Editing a nanobody against a metal-sulfur cluster assembly factor

The target is a metal-sulfur cluster assembly factor from Anaerolineae, or possibly one domain of it: MTGLGSYSETKIERGEVEAIREALRGVFDPEIGMSVVDLGLIREIIPTEEGVEIKMILTTPFCPLASLMVSQVQSAAESAVDRPVKVTLGTEPWHPSMMSREWPA

The starting binder is a nanobody: QVQLVESGGGLVQPGGSLRLSCAASGFTVSDALIGWYRQAPGKQRELVARFFDGDRTSYADSVKGRFTISGDNAKNTVYLQMNSLKPEDTAVYYCNAIDLLRPVDGSEPHYWGQGTQVTVSS

This is the structural model for those sequences.
């Protein structure tokens, strides 16, 4: 979808965000068994010129599981958009109110 | 002490209905992620439904439209209403809770009930 001039960068960016979010519904917190999307762990998805930046948090601080989850998020997002993805952990405390209000069937 | 007690299982004909209850003590169900799981003989335990605080629910595809999860915070109890039951729904049903507000050793603890048998047979 590049170089054709018929699409706005904003429309392409919205398509990328939705593709990533859908792919991330397949990435699960191993202790809770819910997707990182349904738990509200994905705080930002930002397309940039160099790729896509994702900010995520965890339900509790737990360093060994953090690395696995970050890796799974990065891999799933990169598969969805075929662009480099950078995932960073935020420090915002997680609260149950952050969970998605609409859970997939 | 944290405890989950399931009840309401039994024998029912195909097309029938049952309501399962999960009564909790030692924590508040509105602060917990509640799941109903089932395990048929010789099969892995599978998730049937999830519930959080009355407004977040999900269901396995195999039960969607037939099963409804709900809660009664005054009784600290969660229910699974099972309608249009099929022989394939025969299993031991388990209530699971994850206390989202009280992690232990950096993890949210899982609690399980003893299970209640549901048998759907002619």
């Amino acid at each position: 979808m590049t170089g054709l001039g018929s699409y706005s960068e904003t429309k392409i960016e919205r398509g990328e965000v939705e593709a990533i979010r859908e792919a991330l519904r397949g990435v699960f917190d191993p202790e809770i068994g819910m997707s990182v999307v349904d738990l509200g762990l994905i705080r930002e998805i930002i397309p940039t010129e160099e790729g896509v930046e994702i900010k995520m948090i965890l339900t509790t601080p737990f360093c060994p599981l953090a690395s696995l989850m970050v890796s799974q998020v990065q891999s799933a997002a990169e598969s969805a958009v075929d662009r480099p993805v950078k995932v960073t952990l935020g420090t915002e405390p997680w609260h149950p109110s952050m969970m998605s209000r609409e859970w997939p069937a | 002490q944290v405890q989950l007690v399931e009840s309401g299982g039994g024998l029912v004909q195909p097309g029938g209905s049952l309501r399962l209850s999960c009564a909790a003590s030692g924590f508040t169900v509105s602060d917990a992620l509640i799941g109903w799981y089932r395990q048929a003989p010789g099969k892995q335990r599978e998730l049937v439904a999830r519930f959080f605080d009355g407004d977040r629910t999900s269901y396995a595809d195999s039960v969607k439209g037939r099963f409804t999860i709900s809660g009664d915070n005054a009784k600290n109890t969660v229910y699974l209403q099972m309608n249009s039951l099929k022989p394939e729904d025969t299993a031991v049903y388990y209530c699971n809770a994850i206390d989202l507000l009280r992690p232990v050793d950096g993890s949210e603890p899982h609690y399980w009930g003893q299970g209640t048998q549901v048998t759907v047979s002619s």

The site consists mostly of loops. The nanobody's CDR2 meets the target's Gly33, Met34 and several residues from Pro96 to Trp103, while CDR1 touches target Met34 and Trp103. CDR3 reaches the target's Glu31, Ile32, Thr59, Thr60, Trp94, Pro96 and Met99. Numbering is sequential along each chain and follows no antibody scheme. All structures and binding outcomes here are predictions, and experiments might show otherwise.

What happens when the starting design, our first incumbent, takes Arg50→Leu and Arg56→Asn? Both arginines pack against target Trp103 and hydrogen-bond to the target's backbone, Arg50 at Gly33 and Arg56 at Met99 and Ser100. Predicted binding is about the same, so the incumbent stays. The nanobody shifts, placing Leu50 against target Ile32 and Met99, and Asn56 against target Ser97. New contacts from its framework residues Tyr37 and Leu47 may offset the lost bonds.

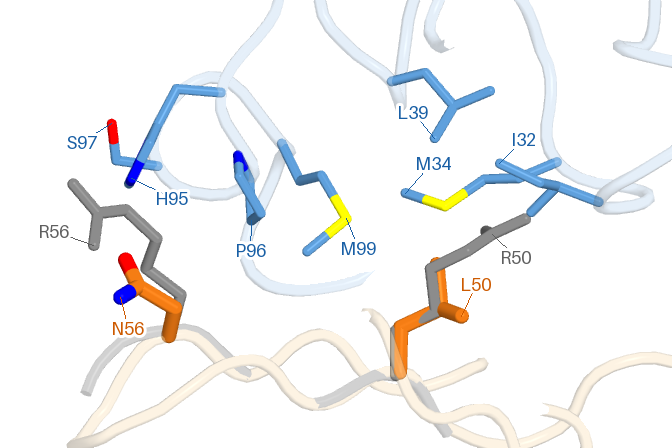
Arg50→Leu and Arg56→Asn near target Ile32, Ser97 and Met99, with old side chains gray, new ones orange and target residues blue. Throughout, dashed lines are the polar contacts of just the one model drawn; some don't hold up in repeat predictions, and the text doesn't count them.

How does Arg56→Pro fare alone, replacing an arginine that bonds to the target's backbone and lies against its Met99, Arg101 and Trp103? The variant is a far poorer predicted binder, with no reliable placement, and is dropped. Since the previous variant manages without this arginine, proline's rigid backbone may be distorting CDR2.

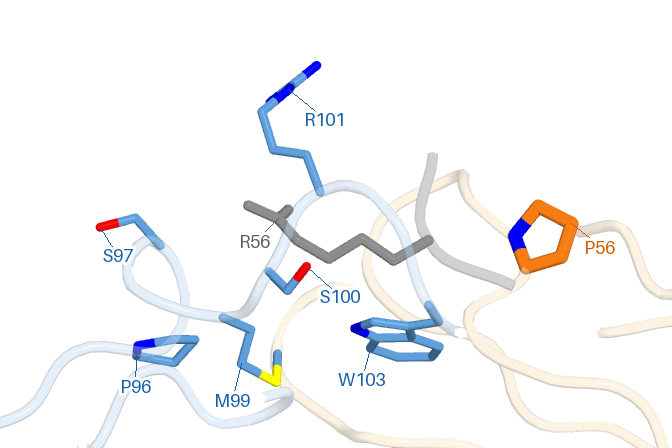
Arg56→Pro beside target Met99, Ser100, Arg101 and Trp103.

What about Gly54→Glu with Leu100→Phe? Gly54 has no lasting contact, while Leu100 rests on target Trp94, Pro96 and Met99. This is a better predicted binder and becomes the incumbent. Glu54 also lacks a steady partner, and Phe100 meets the same three residues. Binder Asp55 gains packing against target Arg101, while binder Leu101 leaves target Pro96. The larger aromatic ring probably covers the nonpolar patch more fully, though the two edits are not separated.

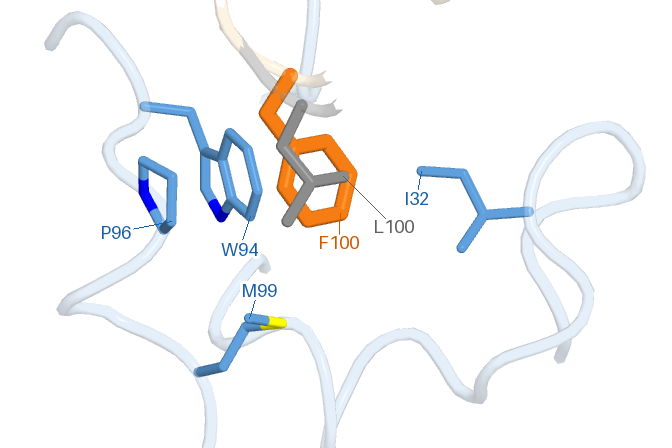
Leu100→Phe among target Ile32, Trp94, Pro96 and Met99.

What follows from Arg50→Glu and Phe52→Leu, where the arginine bonds to the backbone of target Gly33 and the phenylalanine covers target Pro96 and Met99? The result is a far poorer predicted binder, and the incumbent stands. No dependable pose emerges. Glutamate cannot donate arginine's hydrogen bond and leucine offers less surface than the ring, so either could contribute.

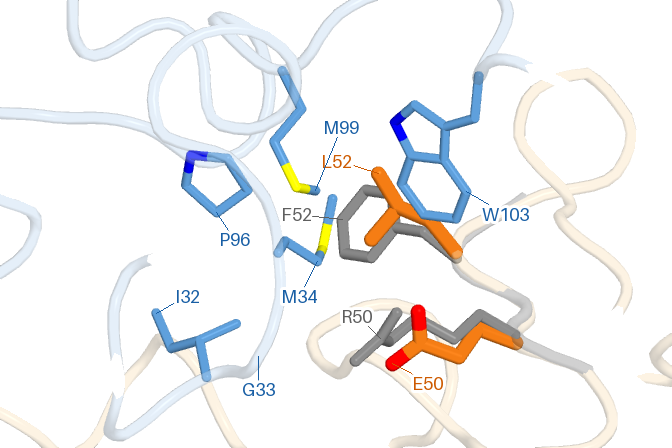
Arg50→Glu and Phe52→Leu with target Gly33, Pro96, Met99 and Trp103.

Binder Ser58 touches target Trp103, and the backbone of binder Gly106 bonds to target Thr60. What do Ser58→Arg and Gly106→Asp do? They give a poorer predicted binder, which is set aside. Arg58 keeps the tryptophan contact and adds a salt bridge to target Asp38, but Asp106 has no steady partner and binder Glu108 loses its bond to target Thr59. The CDR3 losses may outweigh the new bridge.

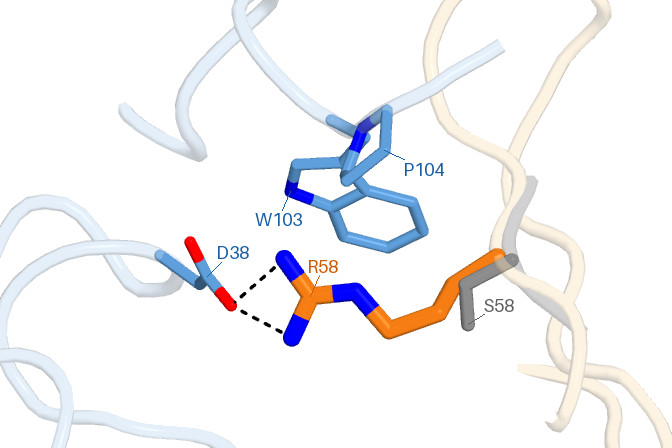
Ser58→Arg near target Asp38, Trp103 and Pro104.

Binder Asp105, in CDR3, has no steady contact with the target. How does Asp105→Gly turn out? The variant is a better predicted binder and takes over as incumbent. Glycine makes no steady contact either, so contacts do not explain the gain. Removing a negative charge from a loop that approaches target Glu31 is one possible reason.

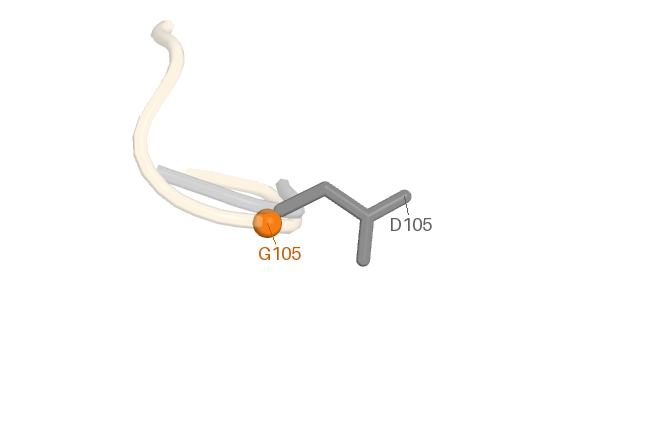
Asp105→Gly, with no target residue close enough to draw.

What comes of Leu33→Phe with Ile98→Asn? Leu33 lies against target Met34 and Trp103, and Ile98 against target Ile32. The pair makes a much poorer predicted binder and is discarded. Without a trustworthy pose, we can only suppose that the ring crowds its neighbors or that polar asparagine suits the target's isoleucine badly.

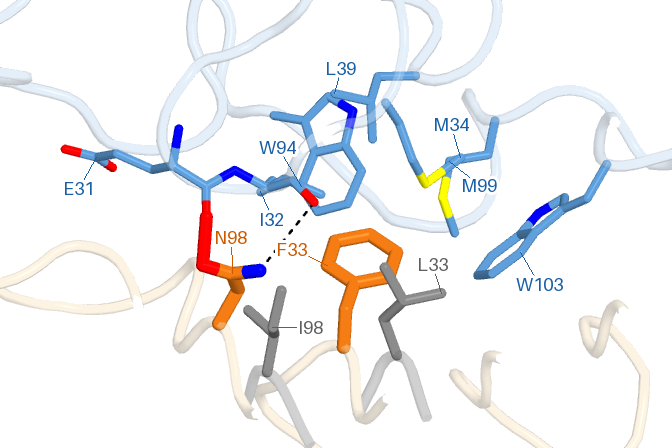
Leu33→Phe and Ile98→Asn with target Ile32, Met34 and Trp103.

And if Leu33→Phe comes with Glu108→Gly? Here the second edit removes a side chain that bonds to target Thr59, touches target Thr60 and sits near the like charge of target Glu31. This too is a far poorer predicted binder, leaving the incumbent in place. Its position on the target is unresolved. Suspicion falls on the shared Phe33, although that edit is never tested alone.

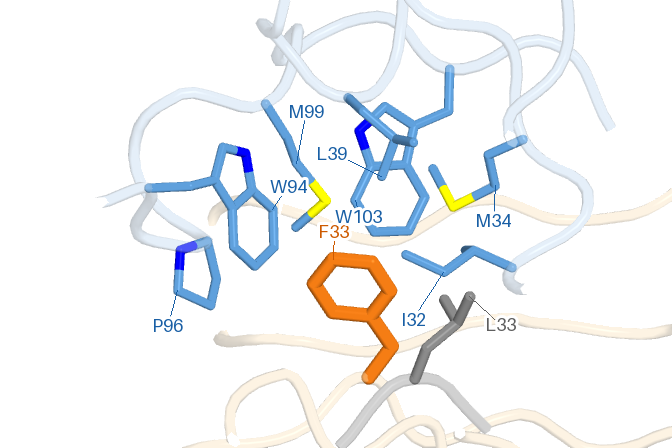
Leu33→Phe among target Met34, Met99 and Trp103.

Where do Arg50→Trp and Glu108→Ile lead, replacing hydrogen-bond partners of target Gly33 and Thr59, respectively? They produce a far poorer predicted binder, and neither is kept. The variant cannot be placed with confidence. Losing both polar contacts could be responsible, as could tryptophan's bulk.

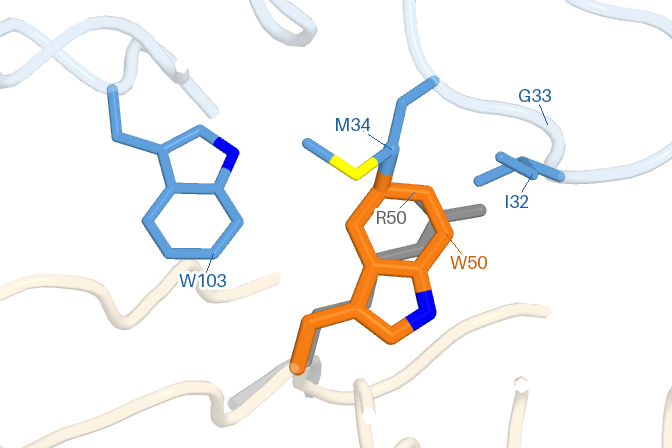
Arg50→Trp beside target Ile32, Gly33, Met34 and Trp103.

How about Arg50→Ser and Phe52→Gln, given that Arg50 lies along target Met34 and Trp103, and Phe52 along target Pro96 and Met99? The incumbent remains, as this variant is a much poorer predicted binder. It finds no convincing pose, plausibly because smaller polar side chains cover this nonpolar surface badly.

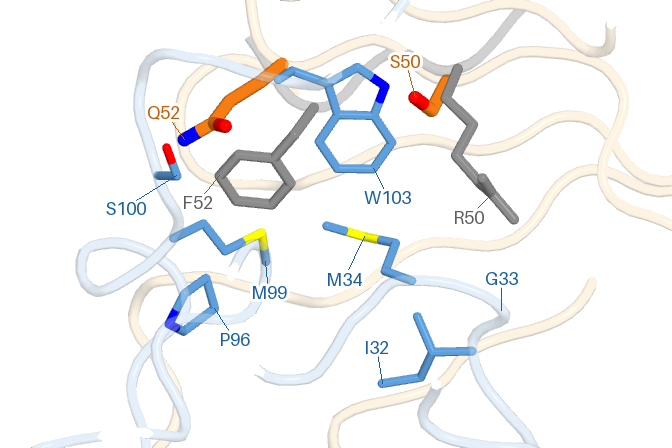
Arg50→Ser and Phe52→Gln near target Met34, Pro96, Met99 and Trp103.

What is the effect of Leu33→Val and Ser58→Thr? Both original residues touch target Trp103, and the leucine also meets target Met34. The variant is a poorer predicted binder and is not retained. Val33 adds target Met99, and Thr58 bonds to the backbone of target Pro104. However, the nanobody moves, separating its Phe100 from target Pro96 and breaking its Arg50 bond to target Gly33. Even conservative edits can apparently cost more elsewhere than they gain locally.

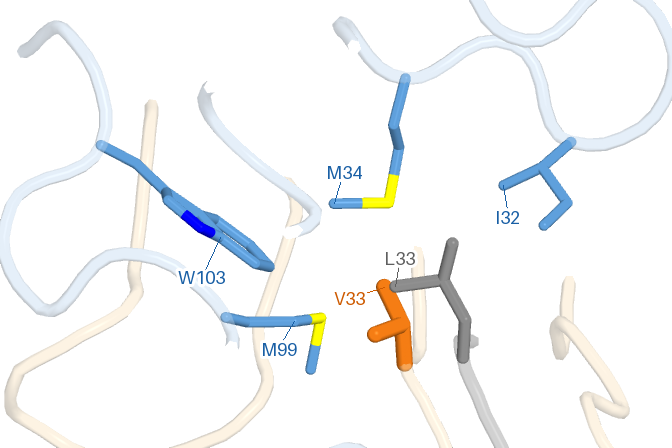
Leu33→Val with target Ile32, Met34, Met99 and Trp103.

In the incumbent, Arg56 bonds to the backbone of target Ser97 and Met99, and Ser107 bonds to target Glu31. What happens with Arg56→Lys and Ser107→Gly? A poorer predicted binder results, so both edits are dropped. Lys56 touches target Ser97, Met99 and Trp103 without those bonds, and Gly107 only grazes target Glu31 and Thr60. The missing hydrogen bonds are a likely cause, though neither edit can be singled out.

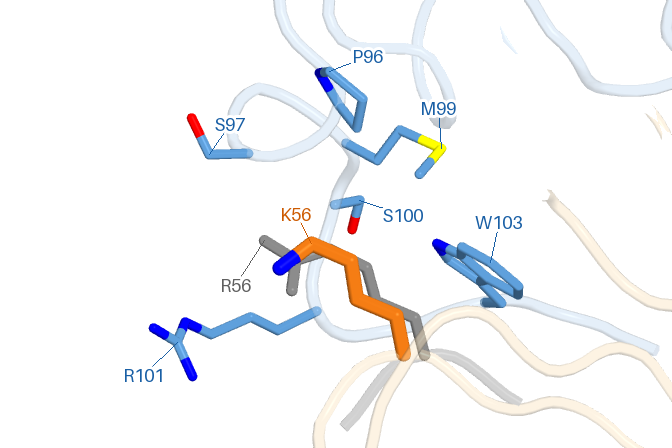
Arg56→Lys beside target Ser97, Met99, Arg101 and Trp103.

What do Pro103→Leu and Val104→Ile bring to CDR3, where the proline touches target Thr60 and the valine has no regular partner? They yield a better predicted binder, the new incumbent. Both new residues make backbone hydrogen bonds to target Thr60. Leu103 packs against target Ile32 and Thr60, and Ile104 against target Trp94. Replacing proline frees a backbone NH and may let the loop settle closer. Binder Glu108 loses both its bond to target Thr59 and its proximity to target Glu31, and binder Leu33 leaves target Met34.

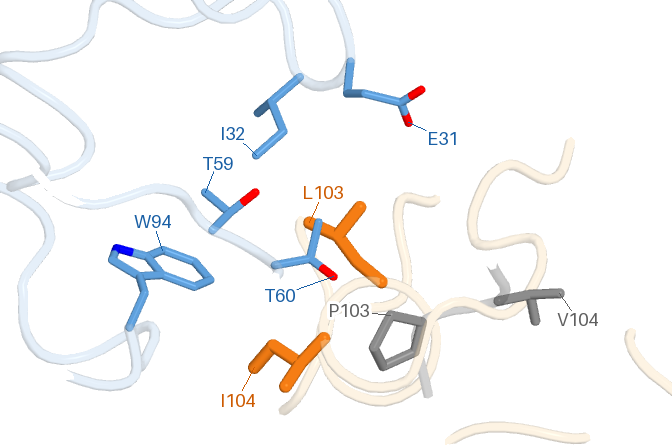
Pro103→Leu and Val104→Ile near target Ile32, Thr60 and Trp94.

Binder Gly105 now just brushes target Phe62. What does Gly105→Met change? The variant is about as good a predicted binder as the incumbent, which stays. Methionine makes the same glancing contact. This suggests that the earlier gain here owes more to removing aspartate than to glycine's flexibility.

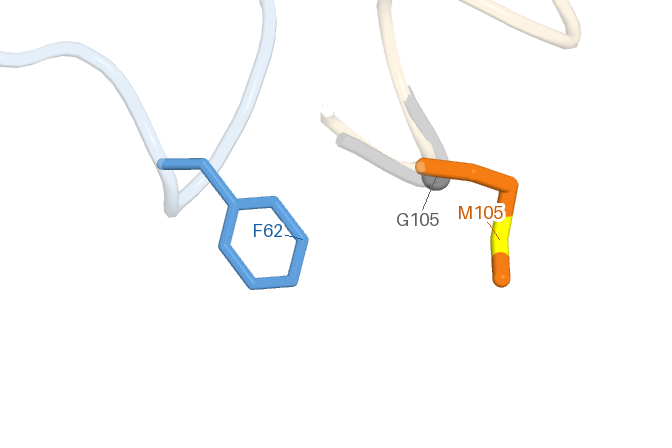
Gly105→Met beside target Phe62.

What if Glu54→Gly and Phe100→Leu restore two starting residues? Glu54 still has no steady partner, and Phe100 covers target Trp94, Pro96 and Met99. The reversal is a poorer predicted binder and is not adopted. Gly54 makes no lasting contact, and Leu100 misses target Met99, although a few contacts return elsewhere. That supports a role for the ring, but the two positions again change together.

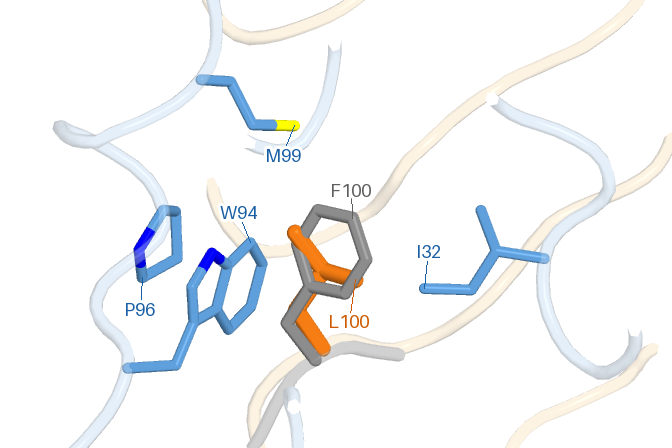
Phe100→Leu among target Ile32, Trp94, Pro96 and Met99.

How do Arg50→Tyr and Leu103→Trp fare? Arg50 now bonds to the backbone of target Ile32 and Gly33, while Leu103 fits against target Ile32 and Thr60. The variant is a far poorer predicted binder, and the incumbent holds. There is no reliable pose to inspect, but the rings may be too bulky, and tyrosine is unlikely to reproduce both of arginine's bonds.

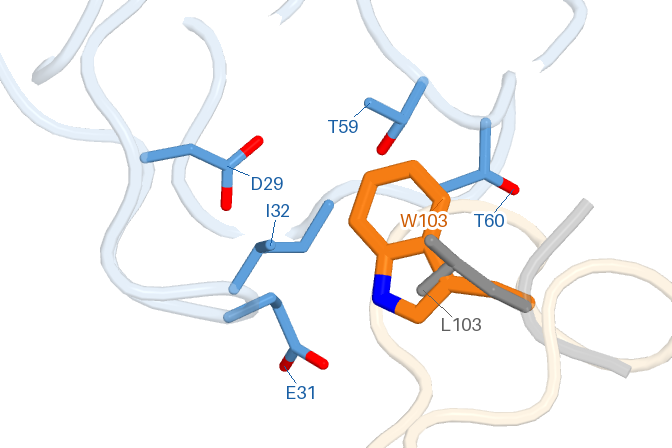
Leu103→Trp near target Glu31, Ile32, Thr59 and Thr60.

The best design overall carries Gly54→Glu, Leu100→Phe, Pro103→Leu, Val104→Ile and Asp105→Gly. It has a confidently modelled interface and is a far better predicted binder than the start: QVQLVESGGGLVQPGGSLRLSCAASGFTVSDALIGWYRQAPGKQRELVARFFDEDRTSYADSVKGRFTISGDNAKNTVYLQMNSLKPEDTAVYYCNAIDFLRLIGGSEPHYWGQGTQVTVSS

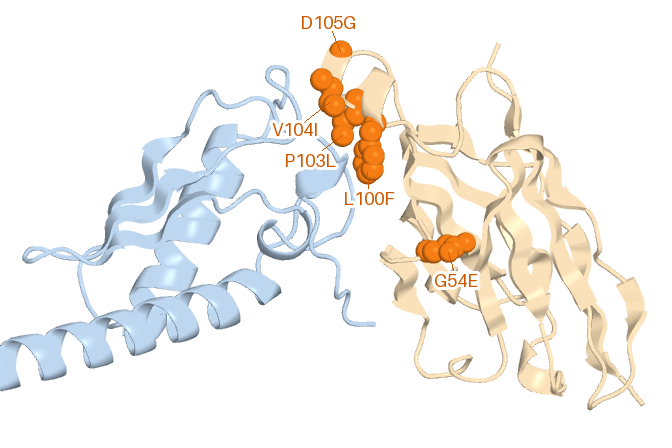
The final complex, with the target pale blue, the binder pale orange and side chains that differ from the start as orange spheres.

Against this target, the predictions favor nonpolar packing combined with backbone hydrogen bonds. In CDR3, that means Phe100 over target Trp94, Pro96 and Met99, Ile98 against target Ile32, and aliphatic Leu103 and Ile104 with their backbones bonded to target Thr60. Binder His110 bonds to target Glu31, though it is never edited. At binder position 105, glycine is preferred to aspartate, and methionine does about as well as glycine.

In CDR1 and CDR2, the favored arrangement gathers Leu33, Arg50, Phe52, Arg56 and Ser58 around target Trp103, with both arginines bonding to the target's backbone and binder Asp55 forming a salt bridge with target Arg101. Leu50 with Asn56 is a tolerated alternative in the starting design, in a shifted pose.

The predictions argue directly against proline at binder position 56. Less certainly, because the edits come in pairs, they disfavor rings at binder positions 33, 50 and 103, glutamate or serine at 50, loss of the ring at 52, and a polar residue at 98. They also caution against gaining a new contact at the expense of several established ones.